Side-chain variants of a minibinder against an ASCH domain-containing protein

A tyrosine on one strand of the target, an ASCH domain-containing protein, stood out in the binding site: all four strands of a 93-residue minibinder contributed side chains to its surroundings.

Target sequence: MRPSDIIIKRFSDLANSEQAMCVGVRPRKAYHDGIAGEIIGFTYDIVLPSRKYERISLIIEGDAIIDPELFKTENISVPIENIKNFEGKWYKNQQMADYGLSCKATGFVICKEVKL

Starting binder sequence: GEPPIRVILRPDASDPRQLAAVERIIERLREAGLNLEFDVYESPAGSNLFEVYLEDGDLTVYYNARGEEADTVARQLLAILRAMLAYRRRKAQ

Backbone model:
């Protein structure tokens, strides 16, 4: 059994928590013959506090759940929960001689913000 | 007593400047006399990520320290830590 045969179906198994932090959002574009086309979704930079604050990239198709412009002012984090239809799949990164994690979902919920 | 606030620093261990900055930041924060607990979790080598997370129970505050001078980072973190302690006090009421 190869690591790439293992699919993580529950976010809490990966994150050891139902909650996480979003620290960035980038548009995901379709490509046609190497040329960028329409925006088909967004990649979210997700931090896992219960996994030593490691990062994952979470791909969600459709409109942005969090406005990417929020992250242009540095030091913004958005707490999130209830990652829907999560799937994580390991892949081997030939250049790093190590495994990466390819994650996708269909949505999540933004948690209430705390104002300091 | 009150629980410490955790200060998690994530330097790129392949960058000696970030490693030196972590040491100086910790030194400056300890001088402030706050009840803090430090952890260092390296970011991926070559990533050029330098992140700080300030954790008090369910509250975590993110600070991106990439490209900033250690003394500037320490000053900013101290201001945030004092705000977090004030929030802890309000929440306890």
């Amino acid at each position: 059994m190869r690591p790439s045969d293992i699919i993580i179906k529950r976010f809490s198994d990966l994150a050891n928590s139902e909650q996480a932090m979003c620290v960035g959002v980038r548009p995901r574009k379709a490509y046609h013959d190497g040329i960028a086309g329409e925006i088909i979704g967004f990649t979210y930079d997700i931090v896992l506090p219960s996994r030593k604050y490691e990062r994952i990239s979470l791909i969600i198709e459709g409109d942005a759940i969090i406005d990417p412009e929020l992250f242009k002012t540095e030091n913004i984090s958005v707490p999130i929960e209830n990652i829907k239809n999560f799937e994580g799949k390991w892949y081997k990164n030939q250049q790093m001689a190590d495994y990466g994690l390819s994650c996708k979902a269909t949505g999540f919920v933004i948690c209430k913000e705390v104002k300091l | 007593g009150e629980p410490p606030i955790r200060v998690i620093l994530r330097p790129d261990a392949s960058d000696p400047r970030q490693l030196a900055a972590v040491e100086r930041i910790i030194e400056r924060l300890r001088e402030a006399g706050l009840n803090l607990e430090f952890d260092v979790y390296e970011s991926p080598a070559g990533s050029n990520l330098f992140e700080v997370y300030l954790e008090d129970g369910d509250l975590t505050v993110y600070y991106n320290a990439r490209g900033e001078e250690a003394d500037t980072v320490a000053r900013q973190l101290l201001a945030i830590l004092r705000a977090m302690l004030a929030y802890r006090r309000r929440k306890a009421q």

This residue, target Tyr53, lay in a site that also included the nonpolar Met21, Val23 and Val47, the charged Arg55, and the loop residues Asn75, Val114 and Leu116. All structures and effects on binding were computed, not measured. Each round mutated the best design so far, called the reference, and was compared with it.

Round 1. Given N64Y and Y87M, the binder was predicted to bind far worse. In the reference, Asn64 on strand 4 made a backbone hydrogen bond to target Asn75, and Tyr87 on helix 2 rested against target Val114 and Leu116. The variant could not be placed reliably on the target, and the loss could not be assigned to either mutation.

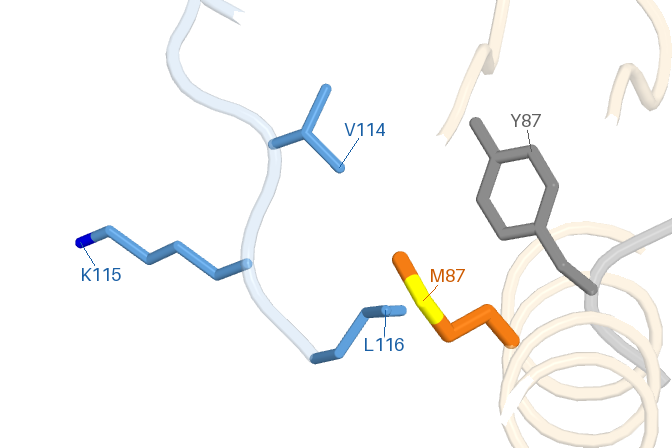
Y87M near target Val114, Lys115 and Leu116, with the old side chain in gray, the new one in orange and target residues in blue. These views use one predicted model apiece and draw its polar contacts as dashes; only those that persist from model to model count as bonds in the text.

Round 2. Predicted binding by the T60V and Y62L variant trailed that of the reference. On strand 4, Thr60 had touched target Met21 and Tyr53, whereas valine kept Met21 and made a backbone hydrogen bond to target Ser77. Leu62 retained the tyrosine's contact with target Val23 but not with Ser77. Binder Tyr53 also lost target Met21, and Asn64 lost its hydrogen bond, suggesting that the pair loosened the fit of the sheet.

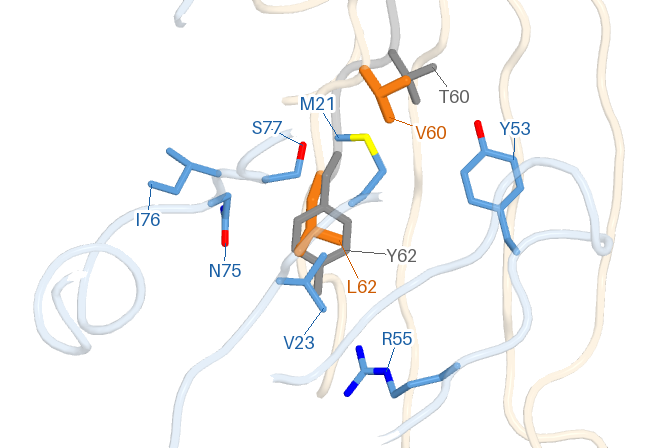
T60V and Y62L with target Met21, Val23, Tyr53, Arg55 and Asn75 to Ser77.

Round 3. The result for V61M with Y62D was much poorer predicted binding. On strand 4, Val61 had only grazed target Leu116, while Tyr62 had lain against target Val23 and Ser77. No dependable complex emerged. A carboxylate would be a poor substitute for a ring beside a valine, although the longer methionine may also have contributed.

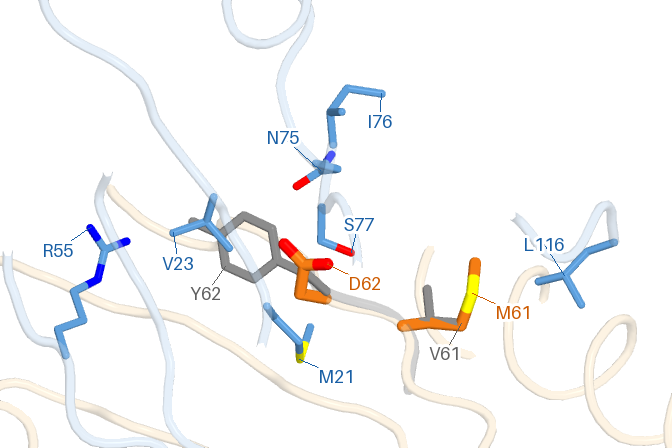
V61M and Y62D laid onto the reference pose, with target Met21, Val23, Arg55, Asn75 to Ser77 and Leu116.

Round 4. Y41E with N64Q appeared to hurt modelled binding severely. Tyr41 on strand 2 had packed against target Lys52 and Tyr53, and Asn64 had bonded to target Asn75. The mutations removed an aromatic surface and lengthened an amide, but without a credible bound arrangement their effects could not be traced.

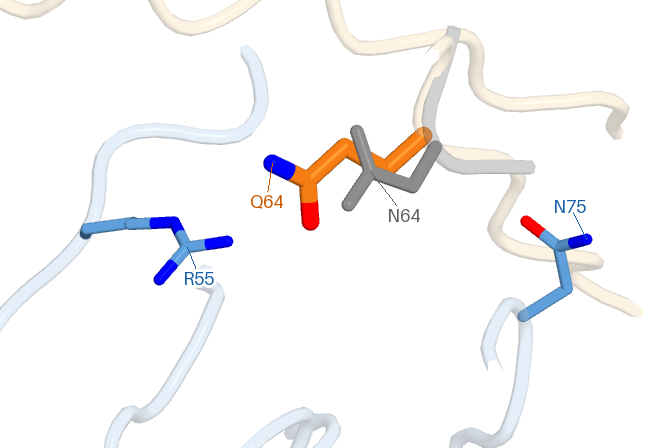
N64Q laid onto the reference pose, with target Arg55 and Asn75.

Round 5. With I8K and Y53N, the binder was expected to bind much less well. Ile8 on strand 1 had touched target Tyr53, and the binder's own Tyr53, on strand 3, had covered target Met21, Val47 and Tyr53. The variant's placement was uncertain, plausibly because two packing residues had become strongly polar opposite a largely nonpolar patch.

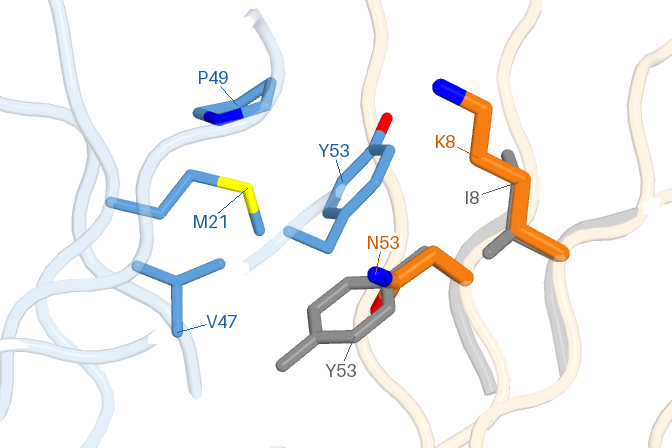
I8K and Y53N laid onto the reference pose, with target Met21, Val47, Pro49 and Tyr53.

Round 6. Computed binding by the Y41H and Y62L variant fell far below that of the reference. The two tyrosines had contacted target Lys52 and Tyr53, and target Val23 and Ser77, respectively, and their smaller replacements gave no well-defined complex. Y62L had now appeared in two unfavorable pairs, which cast suspicion on it without isolating its effect.

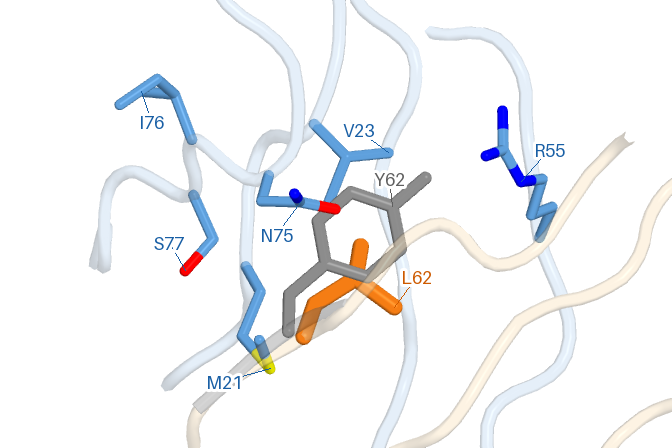
Y62L laid onto the reference pose, with target Met21, Val23, Arg55 and Asn75 to Ser77.

Round 7. The outcome for Y53F was improved predicted binding. Phenylalanine on strand 3 met the same target residues as the tyrosine had: Met21, Val47 and Tyr53. The contacts alone therefore did not explain the gain, but removing the hydroxyl may have spared the cost of burying a polar group while preserving the ring. This variant became the reference.

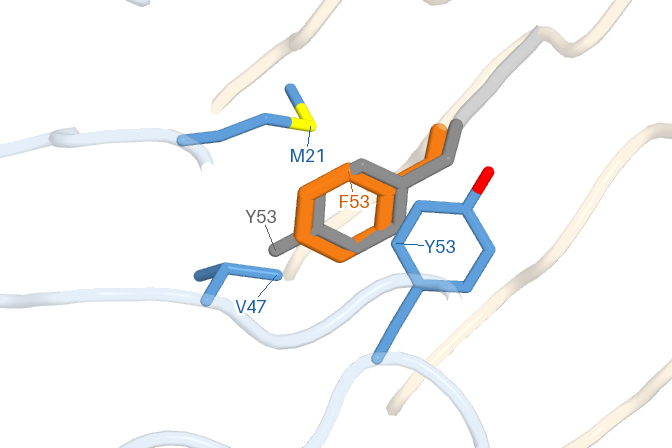
Binder Y53F with target Met21, Val47 and Tyr53.

Round 8. F53L with E55L seemed to impair predicted binding greatly. Phe53 had covered the nonpolar patch, and its strand 3 neighbor Glu55 had hydrogen-bonded to target Tyr53. The variant adopted a different pose, with Leu53 against target Val114 and Leu55 just brushing it. Nonpolar character alone was apparently insufficient to hold this pair in place.

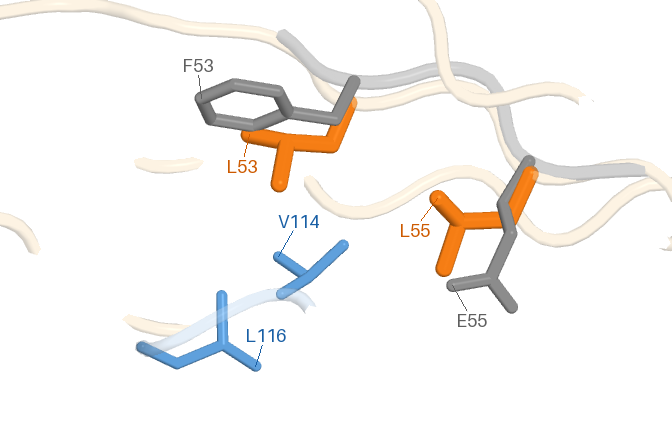
F53L and E55L with target Val114 and Leu116, the old binder laid onto the new pose.

Round 9. A binder carrying E51Y and A83L was predicted to bind far more weakly. Glu51 on strand 3 had formed a salt bridge with target Arg55, and Ala83 on helix 2 had scarcely reached target Leu116. No trustworthy pose was obtained. Loss of the charge pair, crowding by the leucine, or both could have been responsible.

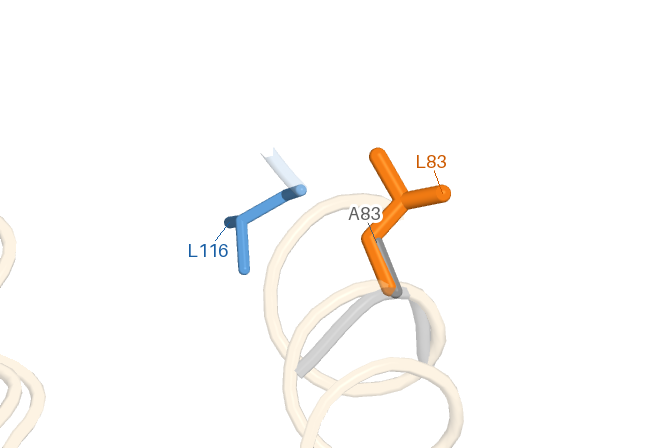
A83L laid onto the reference pose, with target Leu116.

Round 10. Modelled binding by the E51D variant resembled that of the reference. The shorter aspartate preserved the salt bridge with target Arg55, and binder Tyr62 gained a hydrogen bond to the same arginine. Position 51 thus seemed to accept an acid of either length. The reference was unchanged.

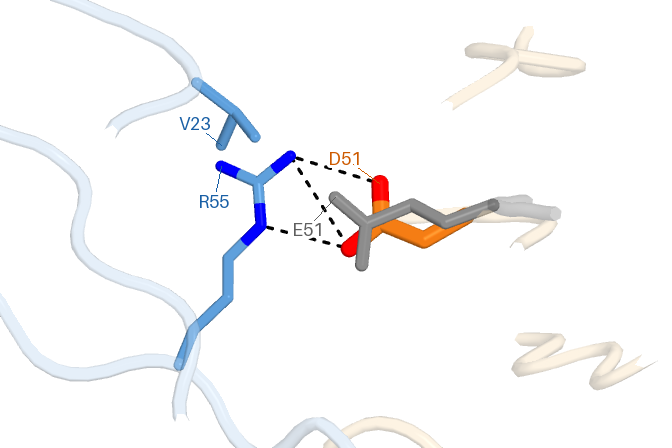
E51D with target Val23 and Arg55.

Round 11. For T60L with N64L, the prediction was much poorer binding. Leu60 gave up the hydrogen bond that threonine made to target Tyr53 in this reference, but still packed against Met21 and Tyr53, reached target Pro49 and made a backbone hydrogen bond to target Ser77. Leu64 lost the bond to target Asn75 and hardly touched that residue. Binder Leu49, Phe53 and Tyr62 parted from target Arg55, Met21 and Ser77, respectively. Gains elsewhere, including a salt bridge from binder Arg10 to target Glu54, evidently did not compensate.

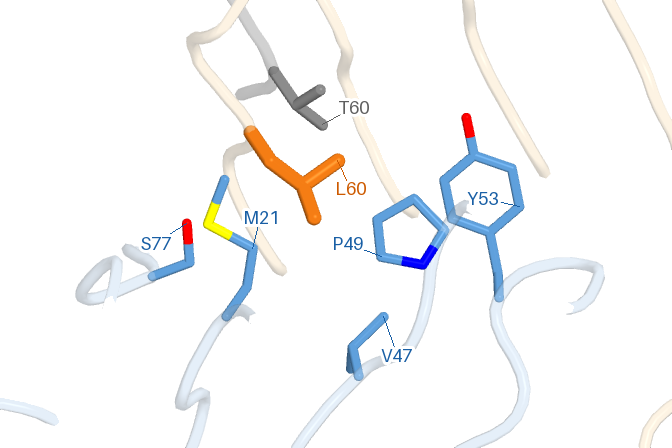
T60L with target Met21, Val47, Pro49, Tyr53 and Ser77.

Round 12. L49A with Y87F appeared highly damaging to computed binding. Leu49, in a binder loop, had leaned on target Arg55, and Tyr87 on target Val114 and Leu116. The variant had no reliable placement, so it remained unclear whether trimming the leucine or removing the hydroxyl mattered more.

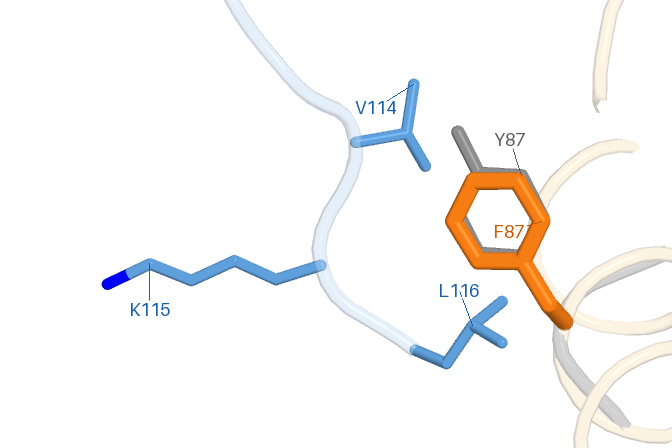
Y87F laid onto the reference pose, with target Val114, Lys115 and Leu116.

Round 13. Given N64Y alone, the binder was expected to bind far worse. Asn64 had made the backbone hydrogen bond to target Asn75, and with tyrosine there no convincing complex formed. This mutation might therefore have sufficed for the loss in round 1. A need for a short polar side chain beside the target loop would also fit the glutamine and leucine variants, although both carried second mutations.

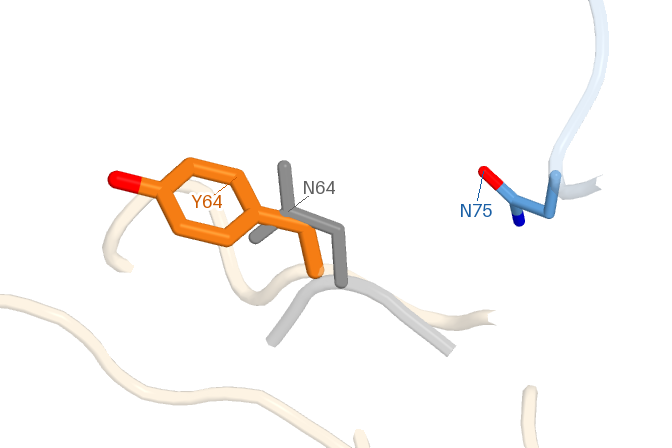
N64Y with target Asn75.

Round 14. Predicted binding by the E51D and T60I variant surpassed that of the reference. Asp51 kept the salt bridge with target Arg55, and binder Tyr62 again bonded to that arginine. Ile60 lost the threonine's hydrogen bond to target Tyr53 but extended its packing from Met21 and Tyr53 to Pro49, while binder Leu59 gained contact with target Leu116. Because E51D alone had been neutral, the benefit probably came from the larger nonpolar surface of isoleucine, alone or together with aspartate. Leucine had also reached Pro49 in round 11, where N64L may have masked any benefit. E51D and T60I were both carried forward.

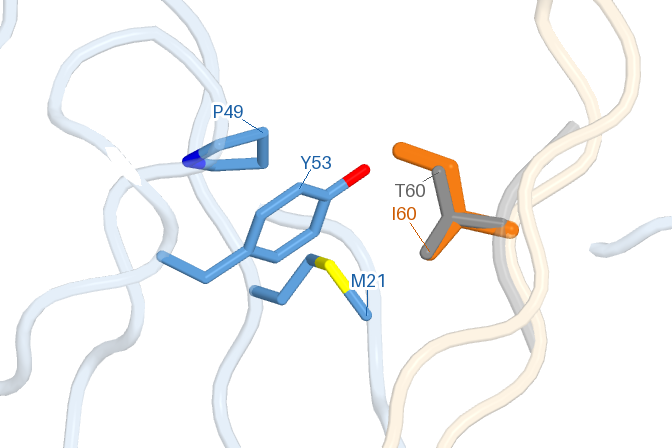
T60I with target Met21, Pro49 and Tyr53.

Round 15. The result for Y62R was a large drop in predicted binding. Tyr62 had packed against target Val23 and Ser77 and hydrogen-bonded to target Arg55. Arginine found no lasting partner, and the binder took up another pose. Loss of the ring and repulsion from Arg55 were both plausible causes, the former also fitting the leucine and aspartate variants.

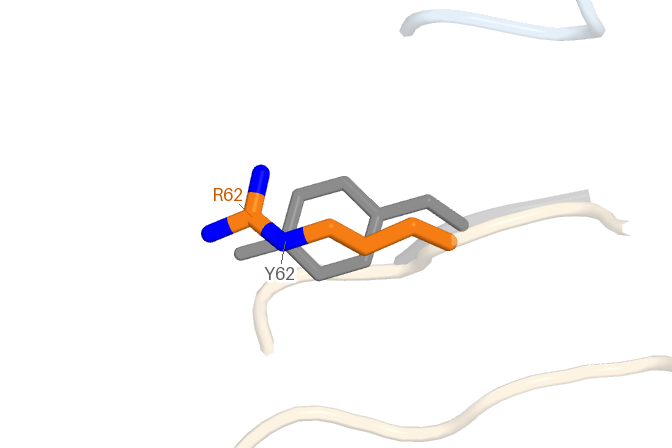
Y62R with the old binder laid onto the new pose and no target residue close enough to be drawn.

Round 16. E55Y seemed to hurt modelled binding badly. Glutamate had hydrogen-bonded to target Tyr53, whereas the new ring made only glancing contact with it. The pose shifted, separating Ile60 from target Pro49 and Tyr53 and breaking the bond from Asn64 to target Asn75. As with leucine in round 8, losing the carboxylate may have removed an anchor for the sheet.

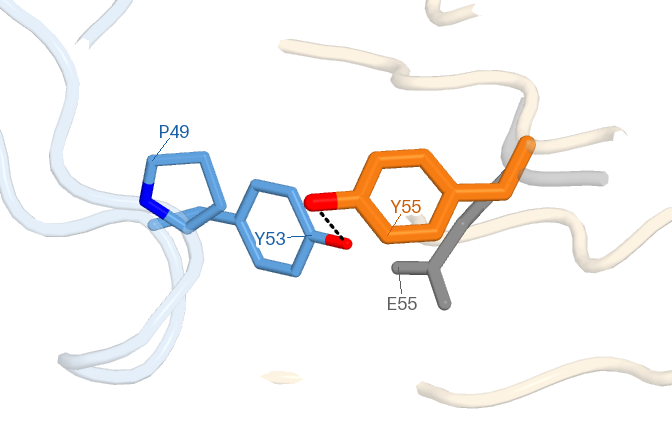
E55Y with target Pro49 and Tyr53.

Round 17. With R10K, the binder was predicted to bind about as well as before. Arg10 on strand 1 had hydrogen-bonded to the backbone of target Lys52 and Tyr53 and lain against Tyr53 and Glu54. Lysine kept both interactions with Tyr53, lost the bond to Lys52 and formed a salt bridge with Glu54. The exchange appeared roughly even, and the reference kept arginine.

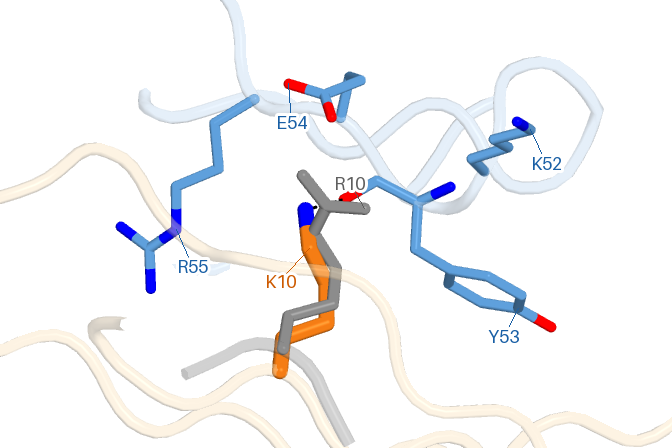
R10K with target Lys52, Tyr53, Glu54 and Arg55.

Round 18. Computed binding by the L19H and E68K variant exceeded that of the reference. Position 19 on helix 1 made no persistent target contact as either residue. Glu68, in a binder loop, had made none either, but lysine there formed a salt bridge with target Glu74. The charge reversal was the likelier source of the gain, although neither mutation was examined alone. Both were retained.

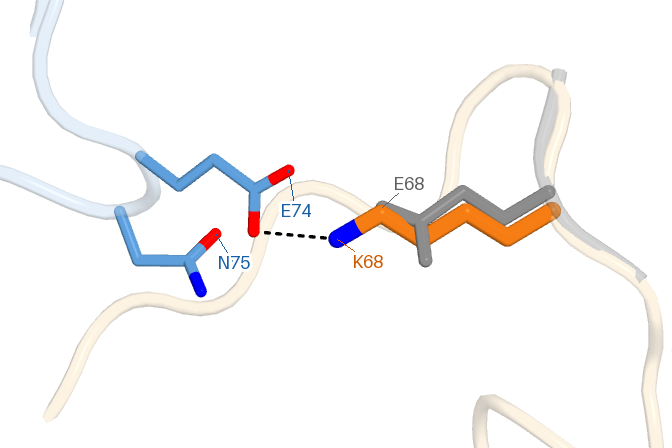
E68K with target Glu74 and Asn75.

The best design of the series combined L19H, E51D, Y53F, T60I and E68K. It was predicted to bind far better than the starting binder, and its interface was modelled with confidence.

Final binder sequence: GEPPIRVILRPDASDPRQHAAVERIIERLREAGLNLEFDVYESPAGSNLFDVFLEDGDLIVYYNARGKEADTVARQLLAILRAMLAYRRRKAQ

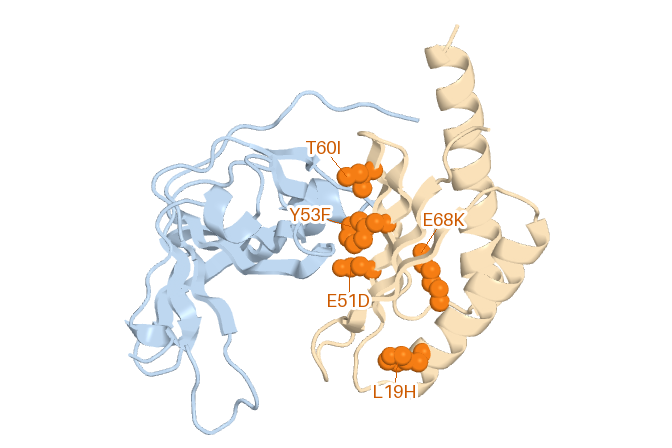
The whole final complex, with the target in pale blue, the binder in pale orange and side chains that differ from the start as orange spheres.

Overall, the predictions favored nonpolar packing over target Met21, Val47, Pro49 and Tyr53, supplied by phenylalanine at binder position 53 and isoleucine at 60. Around this core they favored matched polar partners: glutamate at 55 for target Tyr53, asparagine at 64 beside target Asn75, and tyrosine at 62, with its ring on target Val23 and a hydrogen bond to target Arg55. Either acid served at 51 opposite Arg55, arginine or lysine served at 10, and lysine at 68 probably helped opposite target Glu74. Binder Ile8, Tyr41, Leu49 and Tyr87 added packing, but were changed only in pairs, so their individual needs remained unresolved. The predictions most clearly disfavored tyrosine at 55 or 64 and arginine at 62, and every variant lacking the aromatic ring at binder position 53 or 62 was expected to bind worse.